Client: An aspartate in one of the target's loops stands out at this site. What are we working with?

Consultant: The target is a bacterial AMP-binding enzyme, possibly just one domain of it, and the binder is a nanobody. All structures and binding changes here are computed, not measured.

Client: Here is the target: GPFDVESALIEHPAVIEAAVIGKPDPERTELVKAFVVLQPQFRADAALAEELKQHVRKRLSAHAYPREVEFVDELPKTPSGKIQRFLLRNQEIAKAQAGVN

And the starting nanobody, our first template: QVQLQESGGGLVQPGGSLRLSCAASGLPFSYLVMGWFRQAPGKEREFVAMISSSGDRTDYADSVKGRFTISRDNGKNTVYLQMDSLKPEDTAVYYCAAEYILSINWRSPSSYVSWGQGTQVTVSS

In silico complex, binder last:
Amino acid sequence: GPFDVESALIEHPAVIEAAVIGKPDPERTELVKAFVVLQPQFRADAALAEELKQHVRKRLSAHAYPREVEFVDELPKTPSGKIQRFLLRNQEIAKAQAGVN
Amino acid sequence: QVQLQESGGGLVQPGGSLRLSCAASGLPFSYLVMGWFRQAPGKEREFVAMISSSGDRTDYADSVKGRFTISRDNGKNTVYLQMDSLKPEDTAVYYCAAEYILSINWRSPSSYVSWGQGTQVTVSS
């Protein structure tokens, strides 16, 4: 599940925190997407994104990894510190609908 | 669906000041990362300033740093752009923008998912 993917991501030394959602996908029912906040000494680039995907694949299974990784500066949280994954979903829906209307 | 409405634009002489406001509705204001962008005729929309949802992070384009200040008022669901020492080069339509996540590319217009309709600022020489 998404919590297993998040837990695997957080084990990586580059990752401060991670949140995982399922986003709608035209060719799949859902696509697993991870949002990752990096430790400041690491670069937010495609090589690291691929490294994180392979890290999760090795830790969980050959088919259990995020298909997309997006690096963000901070995750949306409640005042009590809980990550608000609905805002992540809303952003992905808004991006997908930008050219459809 | 977030709705944004700018106000406070107008005509001002060089060296003058204006304060732009952007009221947000349709989502709780405390979730929004807010930005200001501007577009002069024939040019691309360019980054002006950003403030994070918590208010702990701000950023400014080099061309406005030291002259413009972004702030937010949670009680009024509003973000502000205080513009001091205005120059003719600041003449543009100013747009308020919002995103739910502080992306690492916060200077790019493509990072923002909601936009206001713009307010004209004219600095006459």

Consultant: Numbering runs sequentially along each chain, without an antibody scheme. That aspartate is target D73, which forms a salt bridge with binder R57 in CDR2 and touches W106 in CDR3. Most other contacts also come from CDR3.

Client: Is the nanobody variant with S54N and I104W predicted to be the better binder?

Consultant: No, predicted worse. S54 in CDR2 has no steady contact, while I104 in CDR3 rests against target strand residues F71 and V72. Tryptophan may be too bulky there, but the variant has no reliable pose, and either substitution could be responsible.

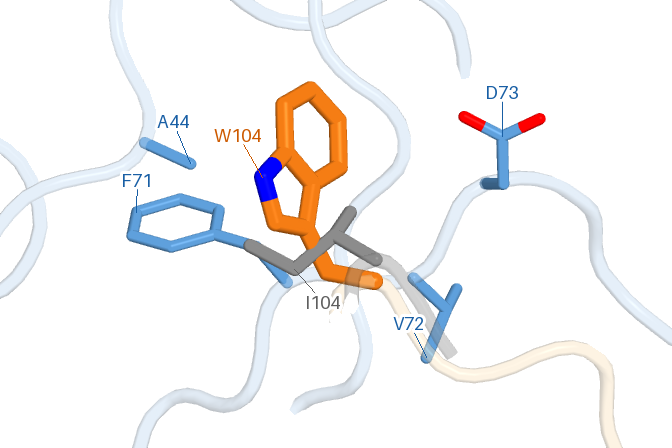
I104W near target A44, F71, V72 and D73, with the old side chain gray, the new one orange and target residues blue. The close-ups each come from a single predicted structure, whose polar contacts are dashed; the description keeps to bonds found in a majority of the models.

Client: With Y31H and I104T, is predicted binding tightened or loosened?

Consultant: Loosened greatly, by the look of it. Y31 in CDR1 lies against target helix residues F86 and L87. Both substitutions put smaller, more polar groups on hydrophobic surfaces, a plausible cost, though no dependable pose emerges.

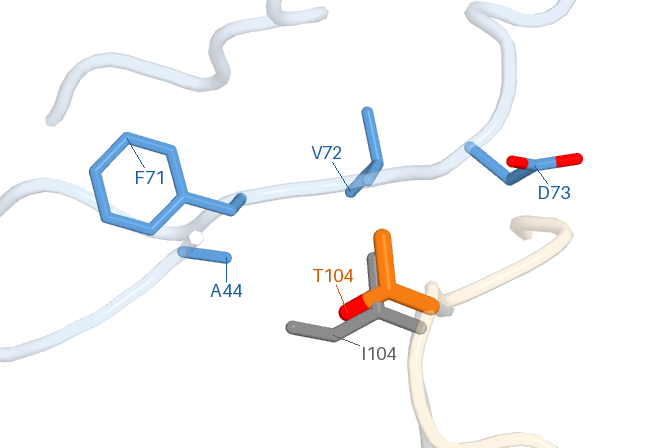
I104T beside target A44, F71, V72 and D73.

Client: Should the nanobody bind better with S53G and Y100R?

Consultant: No, much worse in the prediction, and its placement is uncertain. S53 in CDR2 has no lasting contact. Y100 in CDR3, however, covers target L87, N90 and Q91, with a backbone hydrogen bond to Q91.

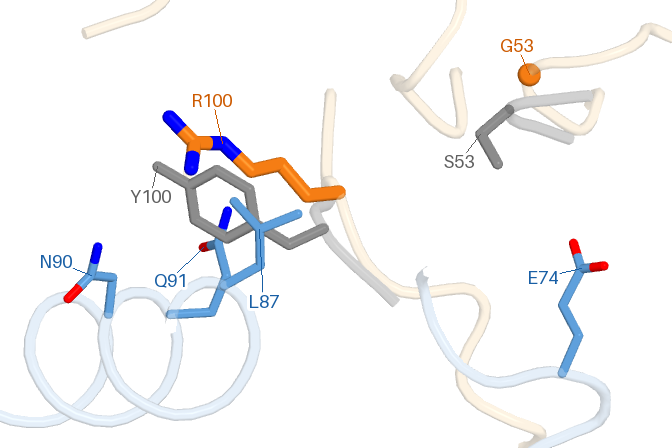
Y100R and S53G with target E74, L87, N90 and Q91.

Client: Is Y100R alone a neutral change?

Consultant: No, it's predicted to be highly detrimental, so the loss doesn't require S53G. Again there is no trustworthy pose. A flexible, charged arginine is probably a poor substitute for a flat ring against this helix.

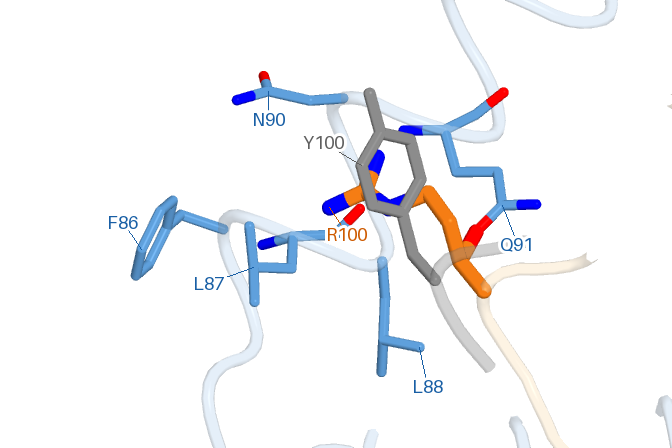
Y100R beside target F86, L87, L88, N90 and Q91.

Client: Is the variant with Y31W and I101P predicted to bind better?

Consultant: No, far worse, with no settled pose. I101 in CDR3 nestles among target F35, V72, L88 and Q91. Proline would shorten its reach and constrain the backbone, while tryptophan might crowd target F86 and L87. Their effects can't be separated.

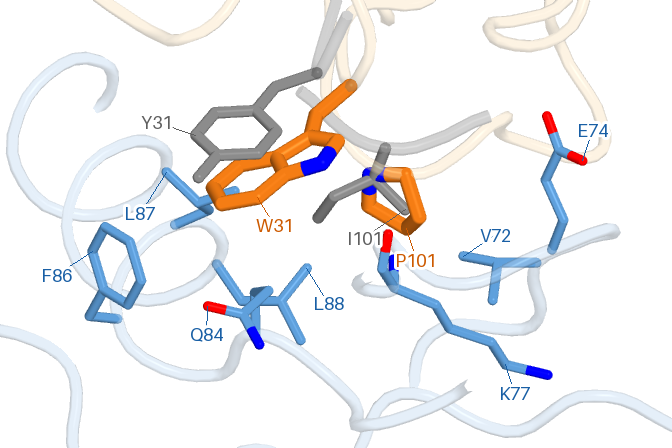
I101P and Y31W with target residues including V72, F86, L87 and L88.

Client: Do Y100Q and V113S tighten or loosen modelled binding?

Consultant: They appear to loosen it sharply. V113 in CDR3 sits against target Q91 and A94, so both substitutions remove nonpolar surface facing the same helix. That may be the cost, but the pose is too uncertain to tell.

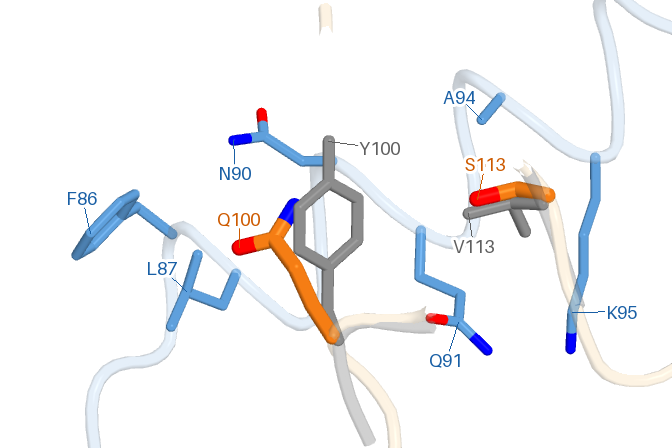
Y100Q and V113S laid onto the template's pose, near target L87, N90, Q91 and A94.

Client: Is binding expected to improve with L102F and S111Q?

Consultant: No, it's expected to worsen. In CDR3, L102 lies along target D73 and E74, hydrogen bonding backbone to backbone with D73, while S111 only grazes target Q91. Both replacements are larger, but without a credible pose the cause stays open.

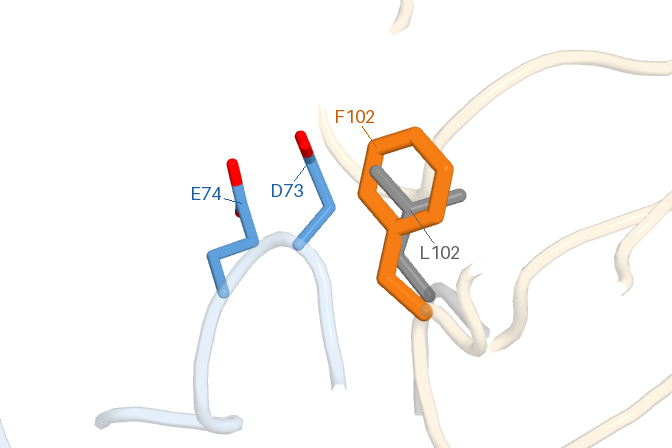
L102F beside target D73 and E74.

Client: Is L102V neutral as far as binding goes?

Consultant: Yes, predicted neutral. Valine keeps the backbone bond and the contacts with target D73 and E74, suggesting that leucine's extra length adds little. The template stays unchanged.

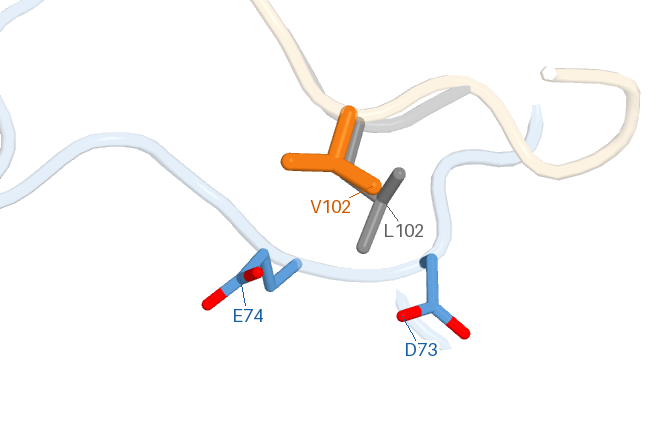
L102V beside target D73 and E74.

Client: Is the variant with Y100F and L102R predicted to be the better binder?

Consultant: Yes, predicted better, and it becomes the template. F100 keeps the tyrosine's contacts, so the hydroxyl looks dispensable. R102 adds salt bridges to target D73 and E74, plus a backbone bond to E74. A positive charge suits that acidic loop, though neither substitution can be credited alone.

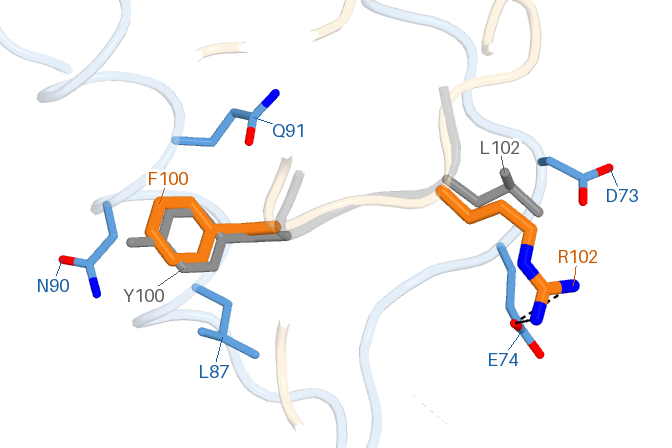
Y100F and L102R with target D73, E74, L87, N90 and Q91.

Client: With Y31S and R57H, is predicted binding tightened or loosened?

Consultant: Loosened, it seems. S31 loses target F86 and only brushes L87. The shorter, mostly uncharged H57 gives up the salt bridge to target D73. Either loss could account for the result.

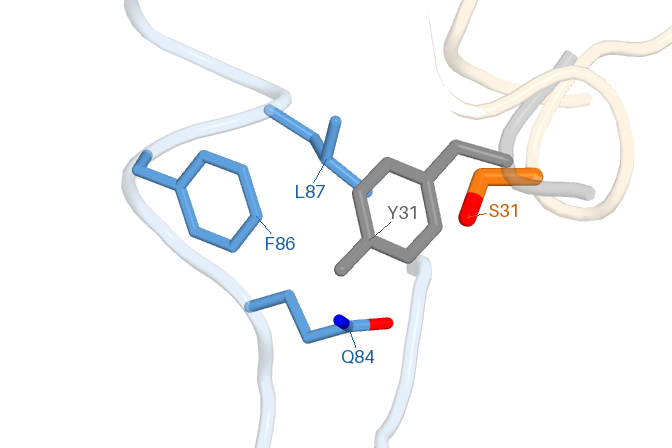
Y31S near target Q84, F86 and L87.

Client: Should the nanobody bind better with V113P?

Consultant: No, the prediction is far worse. Proline still touches target Q91 and A94, but binder Y31 loses target F86, and binder F100 loses its packing against target N90 and Q91. The constrained backbone may shift how the loops meet the helix.

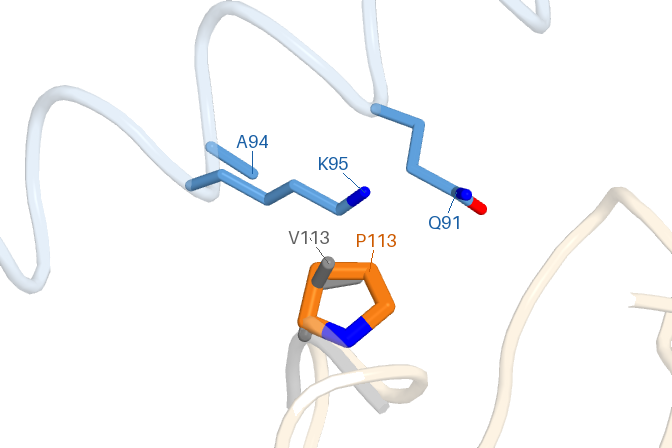
V113P beside target Q91, A94 and K95.

Client: Is E99S a neutral change?

Consultant: No, it's predicted to be beneficial, and it joins the template. E99 in CDR3 scarcely reaches target Q91, whereas serine hydrogen bonds to it. A small, uncharged polar group seems to fit better, even though binder I101 loses target V72 and binder R102 loses its backbone bond to target E74.

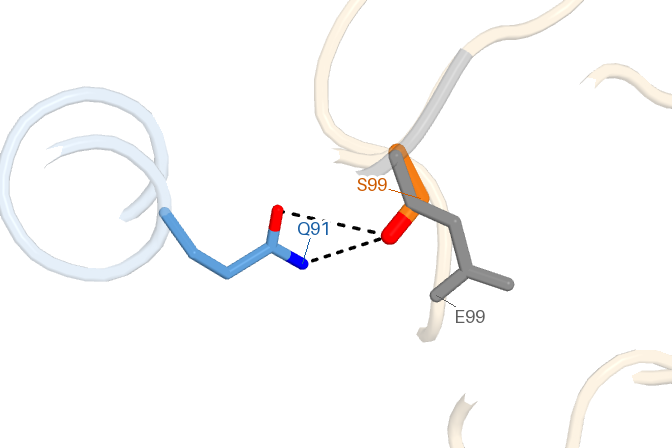
E99S beside target Q91.

Client: Is the variant with I101P and S103T predicted to bind better?

Consultant: No, far worse, and it can't be placed reliably. I101 fits against target F35, L88 and Q91, while S103 in CDR3 skims target E70 through D73. Both variants containing I101P fare badly, which casts suspicion on the proline without isolating it.

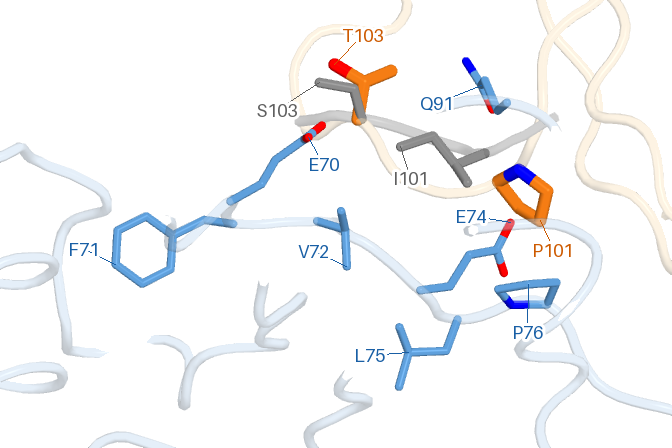
I101P and S103T with target residues including E70, F71, V72 and Q91.

Client: Does I104N tighten or loosen modelled binding?

Consultant: It apparently loosens it. Asparagine stays against target F71 and V72, adding a backbone bond with F71 and a hydrogen bond to the D73 backbone. Those gains don't explain the result; perhaps burying a polar amide costs more than they repay.

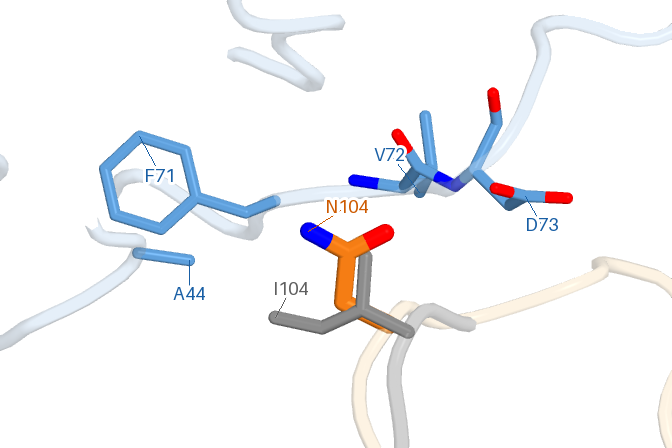
I104N beside target A44, F71, V72 and D73.

Client: Is binding expected to improve with S53W and R102L?

Consultant: Yes, it's expected to be far better, and both enter the template. Where serine had no steady contact, W53 lies against target loop residues E74 and P76. Restoring L102 sacrifices the salt bridges but keeps the backbone bond to target D73, and binder V113 loses contact with target K95. The broad indole ring is the likelier source of the gain, though it isn't tested alone.

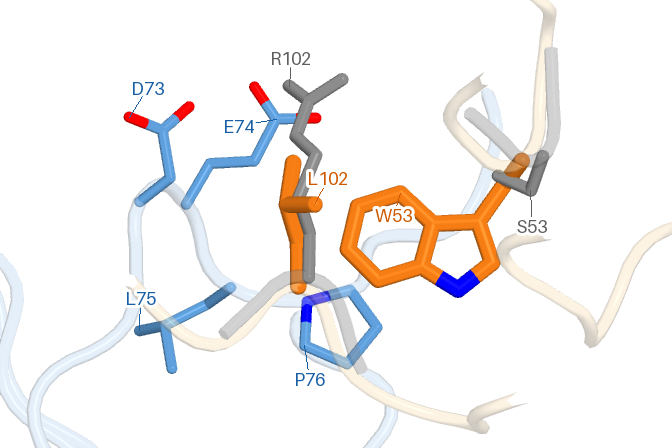
R102L and S53W with target D73, E74, L75 and P76.

Client: Is I104P neutral for binding?

Consultant: No, it's predicted to be severely detrimental. In this template, I104 also touches target A44 and bonds backbone to backbone with F71. Proline, which has no backbone NH, loses both, and binder I101 loses target F35 and L88. A new salt bridge from binder R57 to target E74 evidently doesn't compensate.

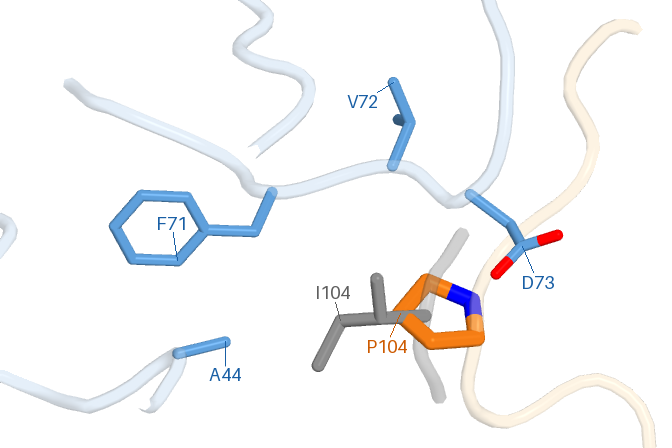
I104P beside target A44, F71, V72 and D73.

Client: Is the I101F variant predicted to be the better binder?

Consultant: No, predicted far worse. The ring adds contacts with target E70 and V72, and there are some gains elsewhere, but binder I104 loses target A44 and its backbone bond to F71. The extra bulk may lever CDR3 away from the strand.

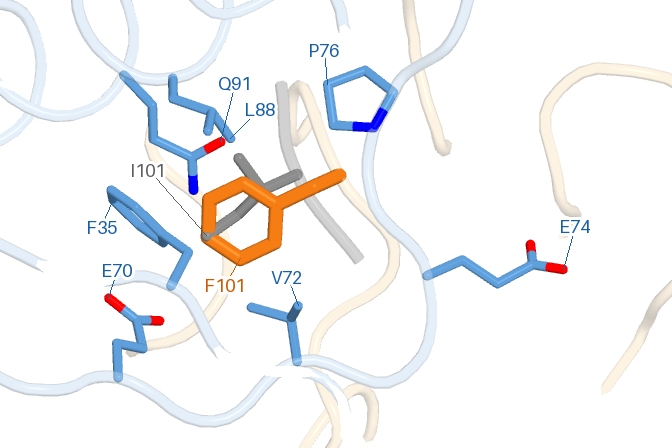
I101F among target residues including F35, E70, V72, L88 and Q91.

Client: With S103P, is predicted binding tightened or loosened?

Consultant: Loosened, by the look of it. Like serine, proline makes only glancing contact. Binder R57 gains a salt bridge to target E74, and binder I104 reaches target D73 but loses its backbone bond to F71. Stiffening the loop probably disturbs that pairing.

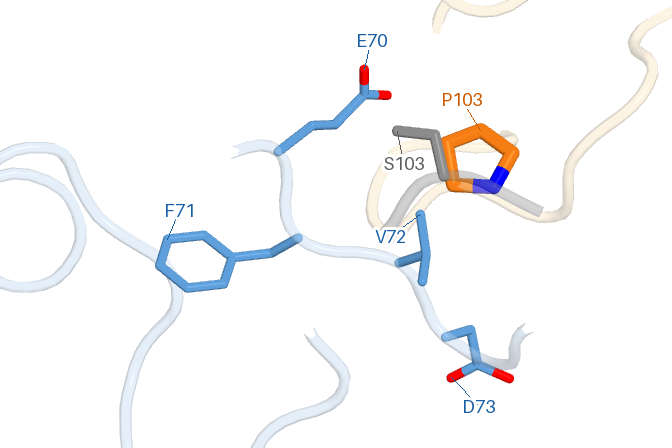
S103P near target E70, F71, V72 and D73.

Client: Which design comes out best overall?

Consultant: The one carrying S53W, E99S and Y100F. It has a confidently modelled interface and is predicted to bind far better than the start.

Its sequence is: QVQLQESGGGLVQPGGSLRLSCAASGLPFSYLVMGWFRQAPGKEREFVAMISWSGDRTDYADSVKGRFTISRDNGKNTVYLQMDSLKPEDTAVYYCAASFILSINWRSPSSYVSWGQGTQVTVSS

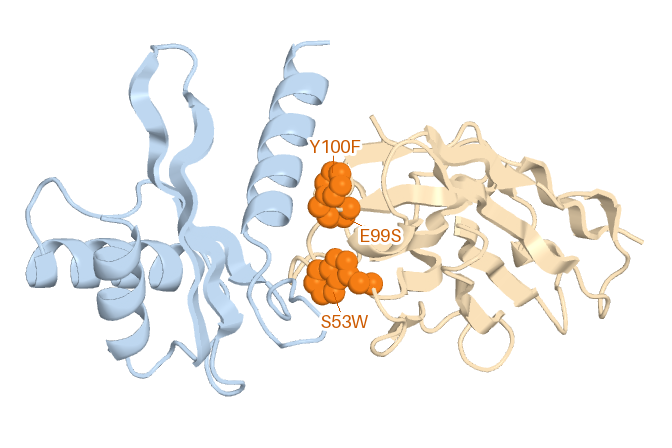
The final complex, with the target pale blue, the binder pale orange and side chains that differ from the start as orange spheres.

Client: So what does this target want from a binder?

Consultant: The predictions favor nonpolar side chains of the appropriate size: an aromatic ring at binder position 100 against target L87, N90 and Q91, isoleucine at 101 against F35 and L88, isoleucine at 104 against F71 and V72, and valine at 113 against Q91 and A94. They also favor serine at 99 to hydrogen bond with target Q91, and intact backbone bonds from 102 and 104 to target D73 and F71. The side chain at 102 is more forgiving.

Paired substitutions give more tentative support to binder W53 against target P76, Y31 against F86 and L87, and R57 opposite D73. The predictions argue against prolines at the CDR3 positions tried, extra bulk at 101, arginine at 100 and polar side chains at 104, even when a substitution adds contacts.